# Minibinder variants against a DUF488 domain-containing protein

The target is a DUF488 domain-containing protein from Anaerovibrio.

Target sequence: MIYVSRYANPELRKGLYTPVRISIGTPKWPLGYILAGEIKELMPFGLKDIGDIEEFKQRYFNRLDRYGVDLIQNRLDCFTQYGRDVVLLCYEDIRKGPADWCHRTMFAEWWKLRTGELIGELKDESKFKKAQPKESNWVELPLF

Starting binder: NNYYPDFDYQTPEFMKAFVKAGDFYAEALKLKEAGDMEGFKKVVDEAFSESEKNKYYKLLLELFLKQILQ

Co-folded model of the target and the binder:
């Protein structure tokens, strides 16, 4: 099974998963678990300065399409073929609201569109504070 | 750092060792939390004895044991 999550999700410290980085940078704090590796093809290189979520998503999907399903499946297989659930990781706590979006949900959407397979958000039972809206220009995300 | 610094993360040899070290972590942690320190010591000793021929597994055991003993 493949999931996506934020790094700080305490479920990851149970030792039940293969945690894999898909953010450009690495966490600056001790996670309480060891990363198995990374998948560079899923990282949003060159896209981090795009603030418009719809432009970001379009460019991210174009990149994934350029790699193609077979290549990305091969990268995932490097981790999934050993009988332990894999979790693809980046930073944002998407529970806070639409302004706290992350490319991990765009990857999950793209994967469903191209393969029909579901990649879900790993359960996160930590406490959080919902972001308070100051302006009403939020864009609804397809996988929220 | 949250990575293992001296190896290729994506090789079959590394990944087999990573999963095996994770199984050790889950068992050792359970025994320690249950207060079964004889069982904990046995599991740790058996894992490290087995690790002598596998550089990835030995180093991953050291990292995972450090997480348990912190």
């Amino acid at each position: 099974m493949i999931y996506v999550s934020r790094y700080a999700n305490p479920e990851l410290r149970k030792g039940l998963y293969t945690p894999v980085r898909i953010s450009i940078g690495t966490p600056k704090w001790p996670l309480g678990y060891i990363l198995a590796g990374e998948i560079k093809e899923l990282m949003p290189f060159g896209l981090k300065d795009i603030g418009d979520i719809e432009e970001f998503k379009q460019r991210y999907f174009n990149r994934l399409d350029r790699y193609g399903v077979d290549l990305i499946q091969n990268r995932l297989d490097c981790f999934t073929q050993y009988g332990r659930d894999v979790v693809l990781l980046c930073y944002e706590d998407i529970r806070k609201g639409p302004a706290d979006w992350c490319h991990r949900t765009m990857f999950a959407e793209w994967w469903k569109l191209r393969t029909g397979e579901l990649i879900g958000e790993l359960k996160d039972e930590s406490k959080f504070k919902k972001a308070q809206p100051k302006e009403s220009n939020w864009v609804e995300l397809p996988l929220f | 750092n949250n990575y293992y610094p001296d190896f290729d993360y994506q090789t079959p040899e590394f990944m087999k060792a990573f999963v095996k070290a994770g199984d050790f972590y889950a068992e050792a942690l359970k025994l320690k939390e249950a207060g079964d320190m004889e069982g904990f010591k046995k599991v740790v000793d058996e894992a490290f004895s087995e690790s002598e021929k596998n550089k990835y597994y030995k180093l991953l055991l050291e990292l995972f044991l450090k997480q348990i003993l912190q």

All structures here are computed models, and the binding outcomes are predicted from them rather than measured.

## F14L/F64R

In the starting binder, the first baseline, Phe14 on helix 1 grazes target Ala36, and Phe64 on helix 3 rests against target Ile34. The variant is disfavored by the calculation and dropped. Neither new residue keeps a steady contact, so lost hydrophobic packing is a plausible cause.

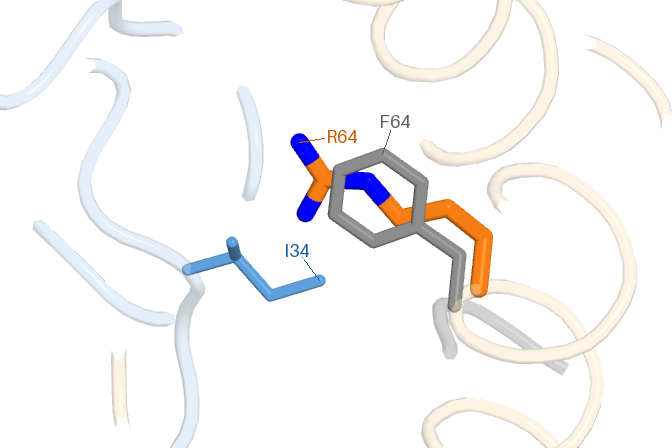
F64R near target Ile34, with the old side chain gray, the new one orange and target residues blue. Only one of the repeated predictions is pictured each time, with dashes for its possible hydrogen bonds; the text counts only contacts that most of the models share.

## Y9F/Q67R

Binder loop residue Tyr9 has no stable contact, while Gln67 on helix 3 lies against target Gly32. Predicted affinity is lower. Phe9 brushes target Ala36 and Arg67 adds a hydrogen bond to the Gly32 backbone, but binder Asn2 loses its hold on target Trp29 and Leu31, which may outweigh those gains.

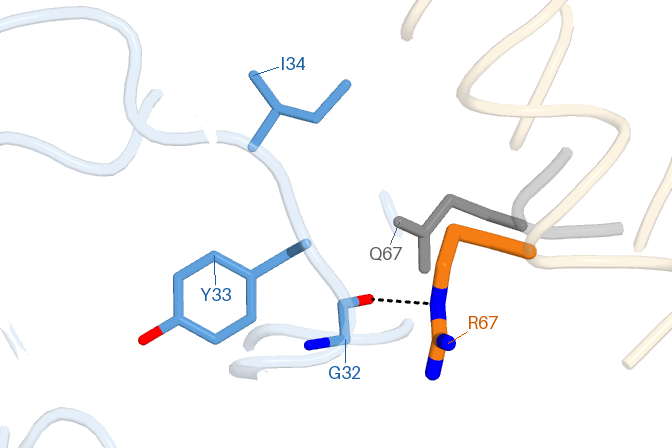
Q67R beside target Gly32, Tyr33 and Ile34.

## N2V/F18W

Binder loop residue Asn2 hydrogen-bonds to the backbone of target Trp29, Leu31 and Leu35. Phe18, on helix 1, sits against target Pro19, Ile34, Leu35 and Ala36. The calculation disfavors the pair. Val2 touches target Thr26 but has no side-chain group for hydrogen bonding, and the bulkier Trp18 misses Ile34. Either could be responsible.

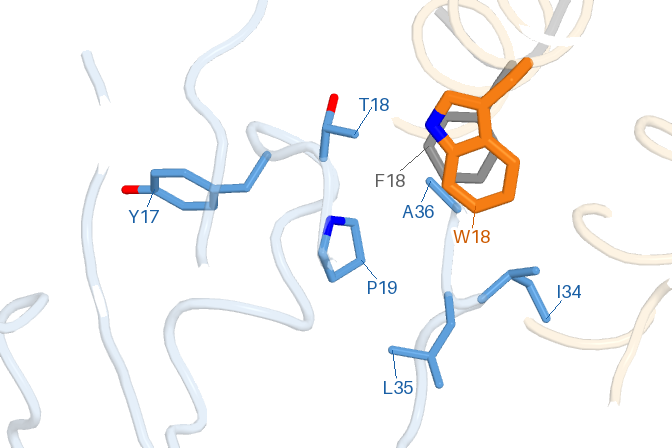
F18W among target Pro19, Ile34, Leu35 and Ala36.

## V19Y/Y25H

On binder helix 1, the Val19 backbone hydrogen-bonds to target Arg84, while Tyr25 bonds to the target's Arg13 backbone and covers Gly15. This variant has lower predicted affinity. Tyr19 forms hydrogen bonds with target Thr18 and Phe79, and His25 shifts toward Gly32 and Tyr33. These new contacts apparently fail to replace the original ones.

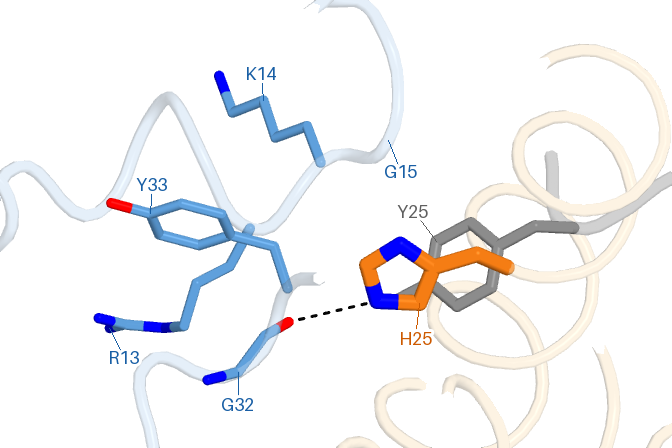
Y25H with target Arg13, Gly15, Gly32 and Tyr33.

## K16S

Lys16, on binder helix 1, leans on target Tyr82. Predicted affinity is essentially unchanged, and the baseline stays. The short serine hardly reaches Tyr82, suggesting that this contact contributes little.

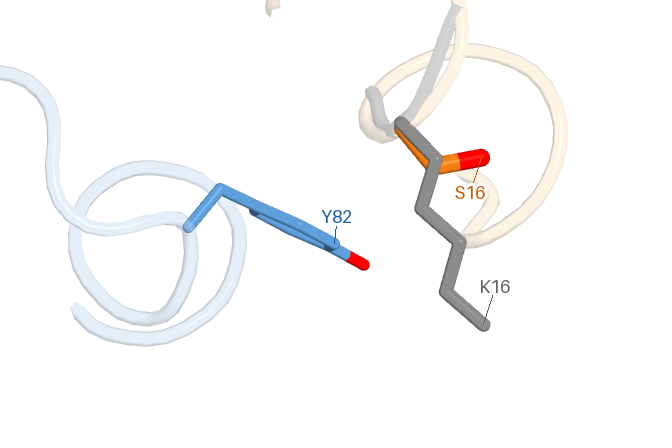
K16S next to target Tyr82.

## P12N/F18L

Binder Pro12, early in helix 1, skims target Tyr82, and Phe18 occupies the patch around target Pro19 and Ile34. The calculation strongly disfavors this variant. It yields no reliable bound arrangement, so there are no contacts to explain the drop or apportion it between the mutations.

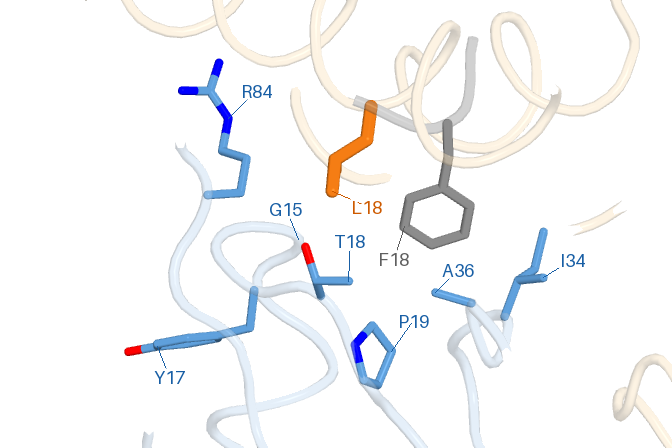
F18L with target Pro19, Ile34 and Ala36.

## G22Q/A26V

On binder helix 1, Gly22 only just reaches target Gly15 and Arg84, and Ala26 has no consistent contact. Predicted affinity is much higher, and this variant becomes the baseline. Gln22 hydrogen-bonds to Arg84 and the backbone of target Tyr17, while Val26 settles against Gly15. The larger side chains probably fill unused space, one supplying polar partners and the other a nonpolar surface.

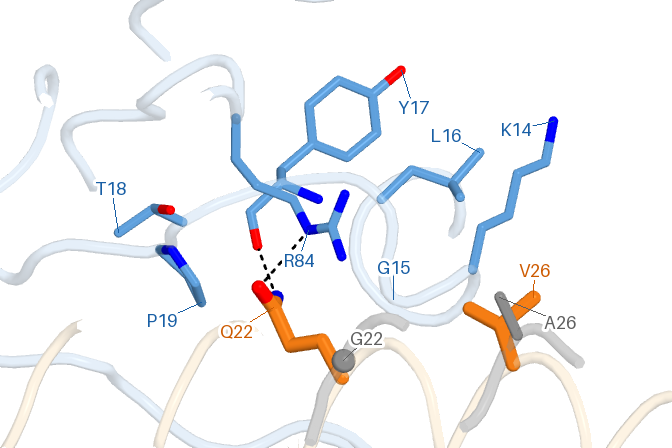
G22Q/A26V facing target Gly15, Tyr17 and Arg84.

## Y9E

In the new baseline, binder Tyr9 lies against target Gly37 and Glu38. The mutation is favored by the calculation and carried forward. Glu9 itself makes no lasting contact, but binder Tyr4 gains hydrogen bonds to target Arg21 and Glu38, and binder Gln10 gains one to the target's Ala36 backbone. The benefit may come indirectly, from a repositioned loop.

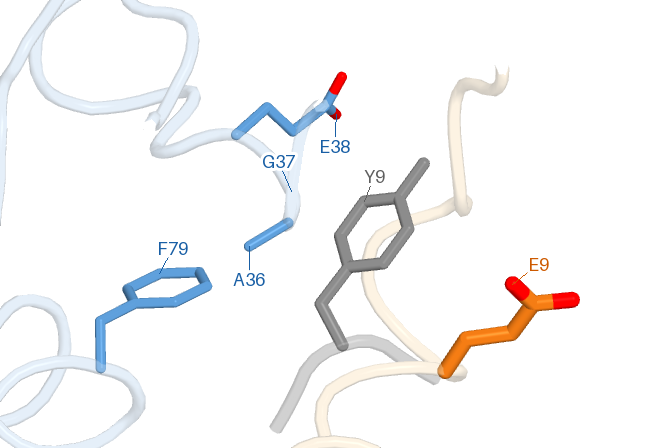
Y9E near target Gly37 and Glu38.

## F64R

Binder Phe64, which contacts target Ile34, now changes alone. Predicted affinity is lower, so phenylalanine stays. Arg64 still reaches Ile34, but a charged, flexible side chain is probably a poorer partner for isoleucine than an aromatic ring. Binder Val19 and Gln22 also lose their hydrogen bonds to target Arg84.

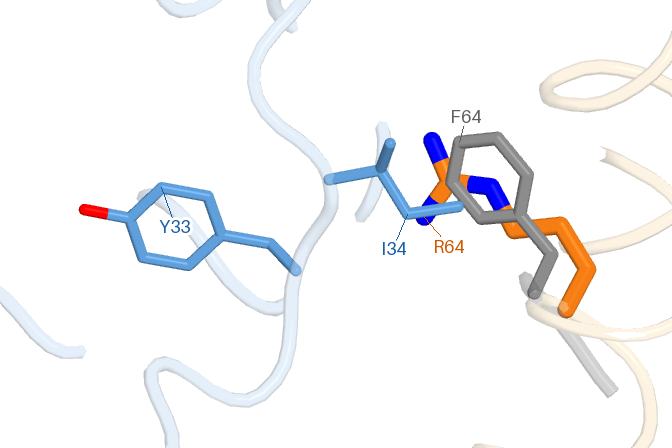
F64R beside target Tyr33 and Ile34.

## Q22Y

Binder Gln22 bridges the target's Tyr17 backbone and Arg84. The replacement is strongly disfavored by the calculation. Tyr22 lies against target Gly15 and Arg84 but makes neither hydrogen bond, and binder Val19 and Tyr25 lose theirs too. The rigid ring seems too bulky for a site that suits a slender amide.

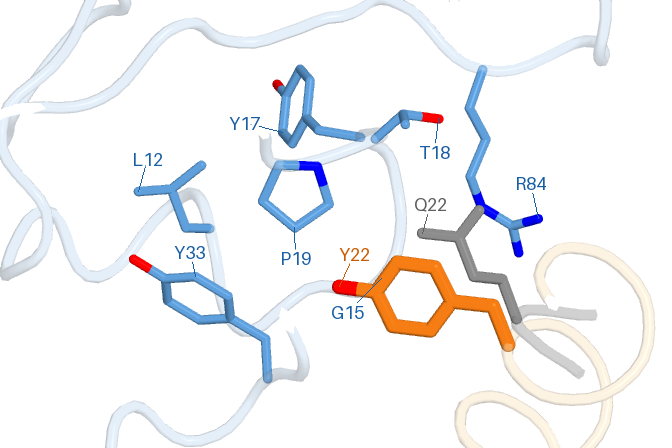
Q22Y among target Gly15, Tyr17 and Arg84.

## N2Y/F18A/Y25W/F64Y

Binder Asn2 bonds to the backbone of target Pro27, Trp29 and Leu31. Binder Phe18 covers the target's Pro19 patch, Tyr25 engages Arg13 and Gly15, and Phe64 meets Ile34. Predicted affinity is far lower. Tyr2 trades hydrogen bonds for packing on target Trp29 and Pro30, Ala18 loses contact, and Trp25 merely grazes target Gly32, though Tyr64 retains Ile34. The losses likely add up, and no single mutation can be blamed.

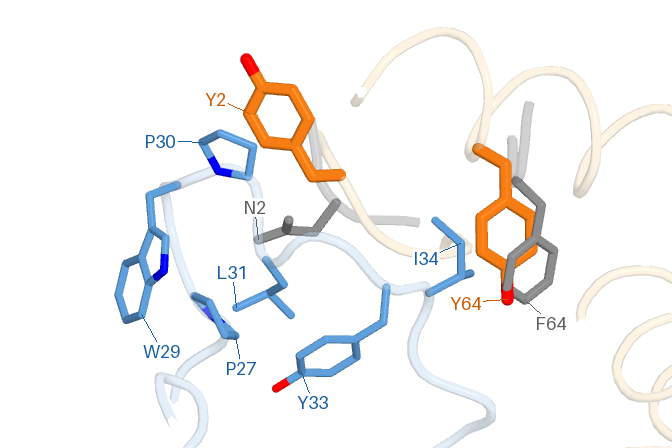
N2Y and F64Y with target Trp29, Pro30 and Ile34.

## F18L

Binder Phe18 spans target Pro19, Ile34, Leu35 and Ala36, and this time it is the only residue changed. The calculation disfavors the variant. Leu18 retains just Ala36, suggesting that hydrophobicity is not enough and the patch needs the breadth of a phenyl ring.

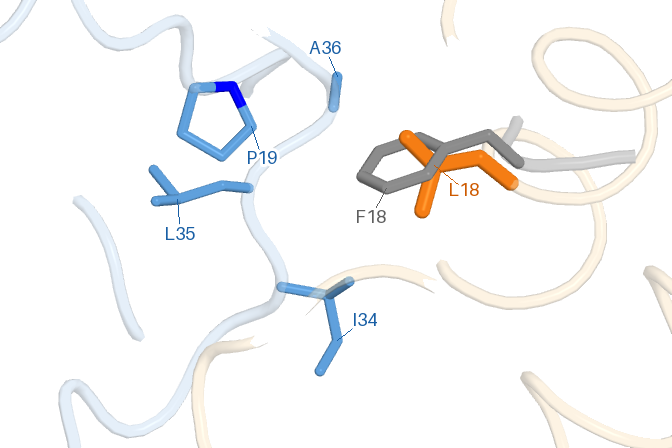
F18L against target Pro19, Ile34, Leu35 and Ala36.

## D8G/Q10P/F64Y/Q67I

In the binder loop, Asp8 has no steady partner, while Gln10 bonds to the target's Ala36 backbone and touches Gly37 and Phe79. On helix 3, Phe64 meets target Ile34, and Gln67 bonds to the backbone of target Gly32 and Tyr33. Predicted affinity is higher, and all four mutations enter the baseline.

Gly8 makes no stable contact, Pro10 rests on target Cys78 and Phe79, Tyr64 keeps Ile34, and Ile67 lies over Gly32 and Tyr33. Binder Tyr4 switches its hydrogen bonds to the backbone of target Trp29 and Leu31. A reshaped loop and added nonpolar packing may both help, but their shares cannot be separated.

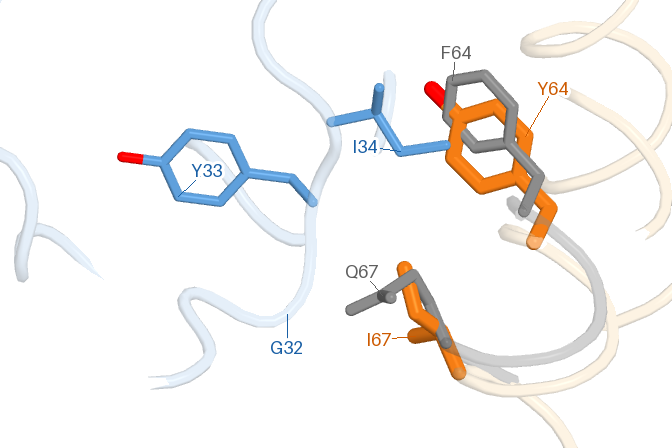
Q67I and F64Y beside target Gly32, Tyr33 and Ile34.

## D23M

Asp23, on binder helix 1, forms a salt bridge with target Arg84. The calculation shows no clear preference, so aspartate stays. Met23 scarcely touches Arg84. The salt bridge appears dispensable, perhaps because binder Val19 and Gln22 already engage that arginine.

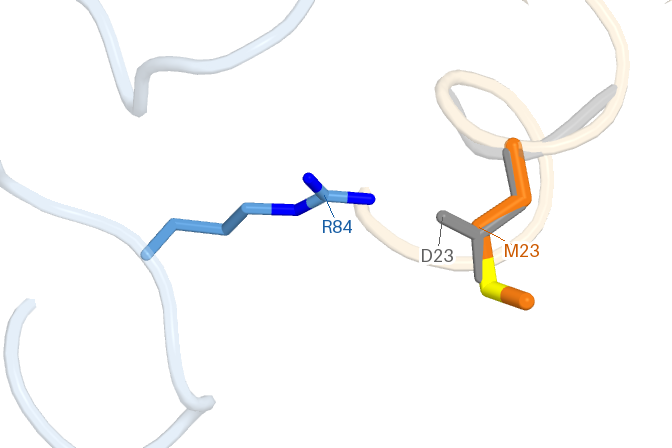
D23M near target Arg84.

## V26A

Binder Val26 sits against target Gly15. Restoring alanine lowers predicted affinity, and valine is retained. Ala26 only brushes target Lys14 and Gly15. This suggests that valine's extra bulk helps cover the backbone exposed at glycine, and that it contributed to the G22Q/A26V gain.

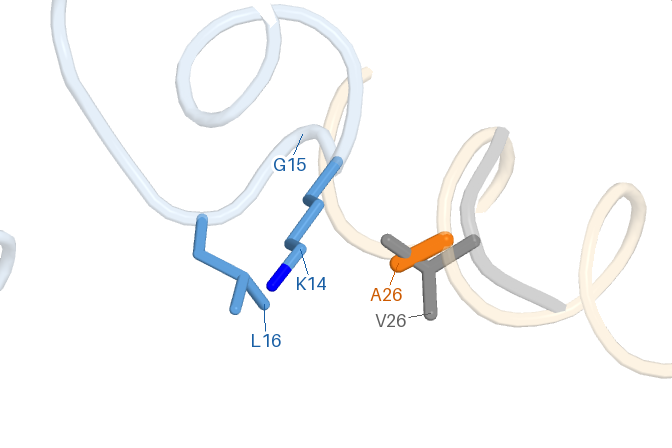
V26A facing target Lys14, Gly15 and Leu16.

## V19M

Binder Val19 touches target Arg84 and hydrogen-bonds to it through the main chain. Predicted affinity is about level, leaving the baseline in place. Met19 preserves both interactions and reaches target Tyr82, while binder Lys16 loses that contact. The tolerance probably reflects a hydrogen bond that needs no particular side-chain group.

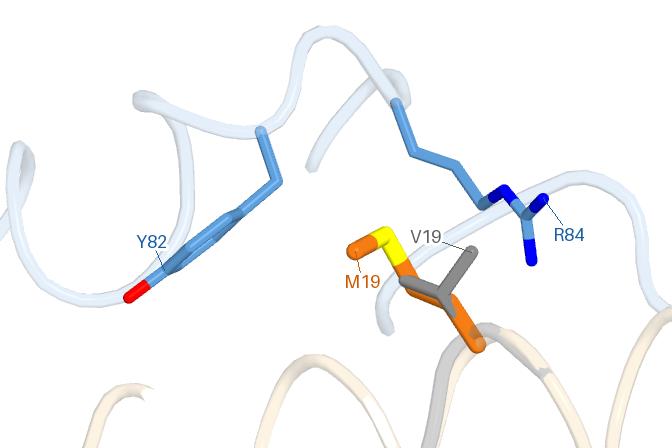
V19M with target Tyr82 and Arg84.

## K16M

Binder Lys16 contacts target Tyr82. Methionine is neither favored nor disfavored by the calculation and is not adopted. It touches the same ring, and together with K16S this implies that neither charge nor length matters much here.

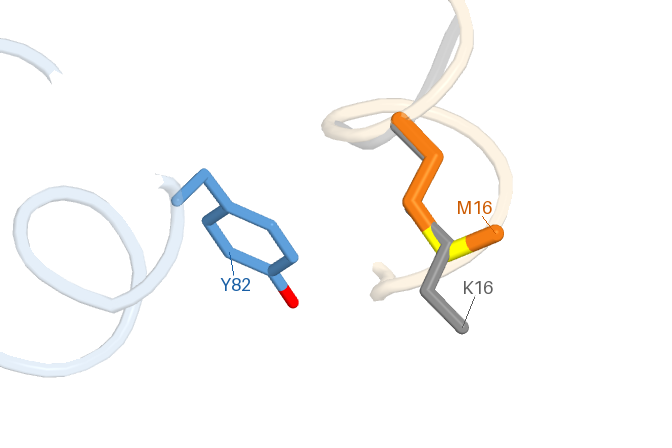
K16M beside target Tyr82.

## P10M/I67S

Binder Pro10 rests on target Cys78 and Phe79, and Ile67 on target Gly32 and Tyr33. Predicted affinity falls sharply, and the variant is dropped. Met10 keeps both partners, but Ser67 barely reaches Gly32. Binder Tyr4 also loses its bond to target Leu31, and binder Phe7 leaves target Ile34. Lost packing at position 67, a looser loop without proline, or both could be the cause.

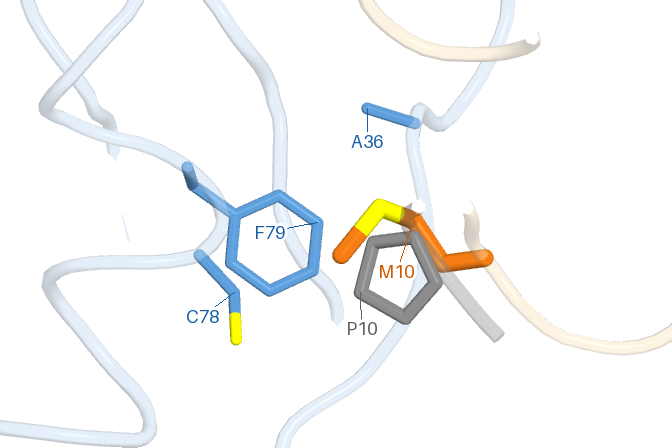
P10M near target Ala36, Cys78 and Phe79.

## The final design

The best design carries D8G/Y9E/Q10P/G22Q/A26V/F64Y/Q67I. Its predicted affinity is much higher than that of the starting binder, and its interface is modeled with confidence.

Final sequence: NNYYPDFGEPTPEFMKAFVKAQDFYVEALKLKEAGDMEGFKKVVDEAFSESEKNKYYKLLLELYLKIILQ

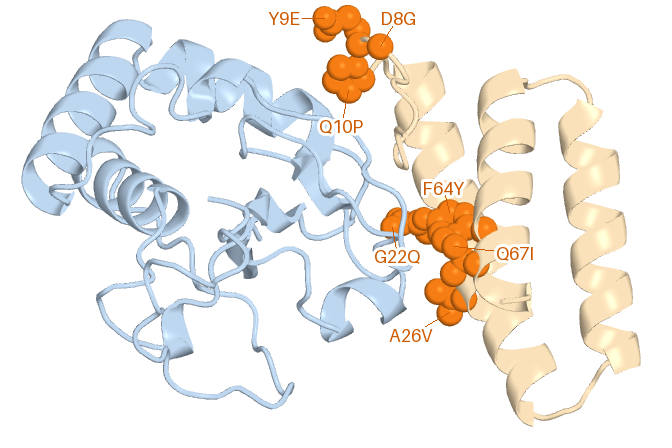
The final complex, with the target pale blue, the binder pale orange and side chains that differ from the start as orange spheres.

## What the predictions favor

Binder helix 1 carries much of the modeled interface. The predictions favor phenylalanine at 18 across target Pro19, Ile34, Leu35 and Ala36, glutamine at 22 linking the target's Tyr17 backbone to Arg84, and valine at 26 over target Gly15. Binder Tyr25 bonds to the target's Arg13 backbone, though it is never tested alone.

On helix 3, an aromatic residue at 64 suits target Ile34. Binder Ile67 over target Gly32 and Tyr33, and binder Pro10 against target Cys78 and Phe79, are supported only in combination. In the loop, glutamate is favored over tyrosine at 9, and binder Tyr4 ends up bonding to the backbone of target Trp29 and Leu31.

Binder positions 16, 19 and 23 tolerate methionine without predicted gain. The calculations argue against shrinking Phe18 or Val26, placing tyrosine at 22, putting arginine at 64, or replacing Pro10 and Ile67 together with methionine and serine.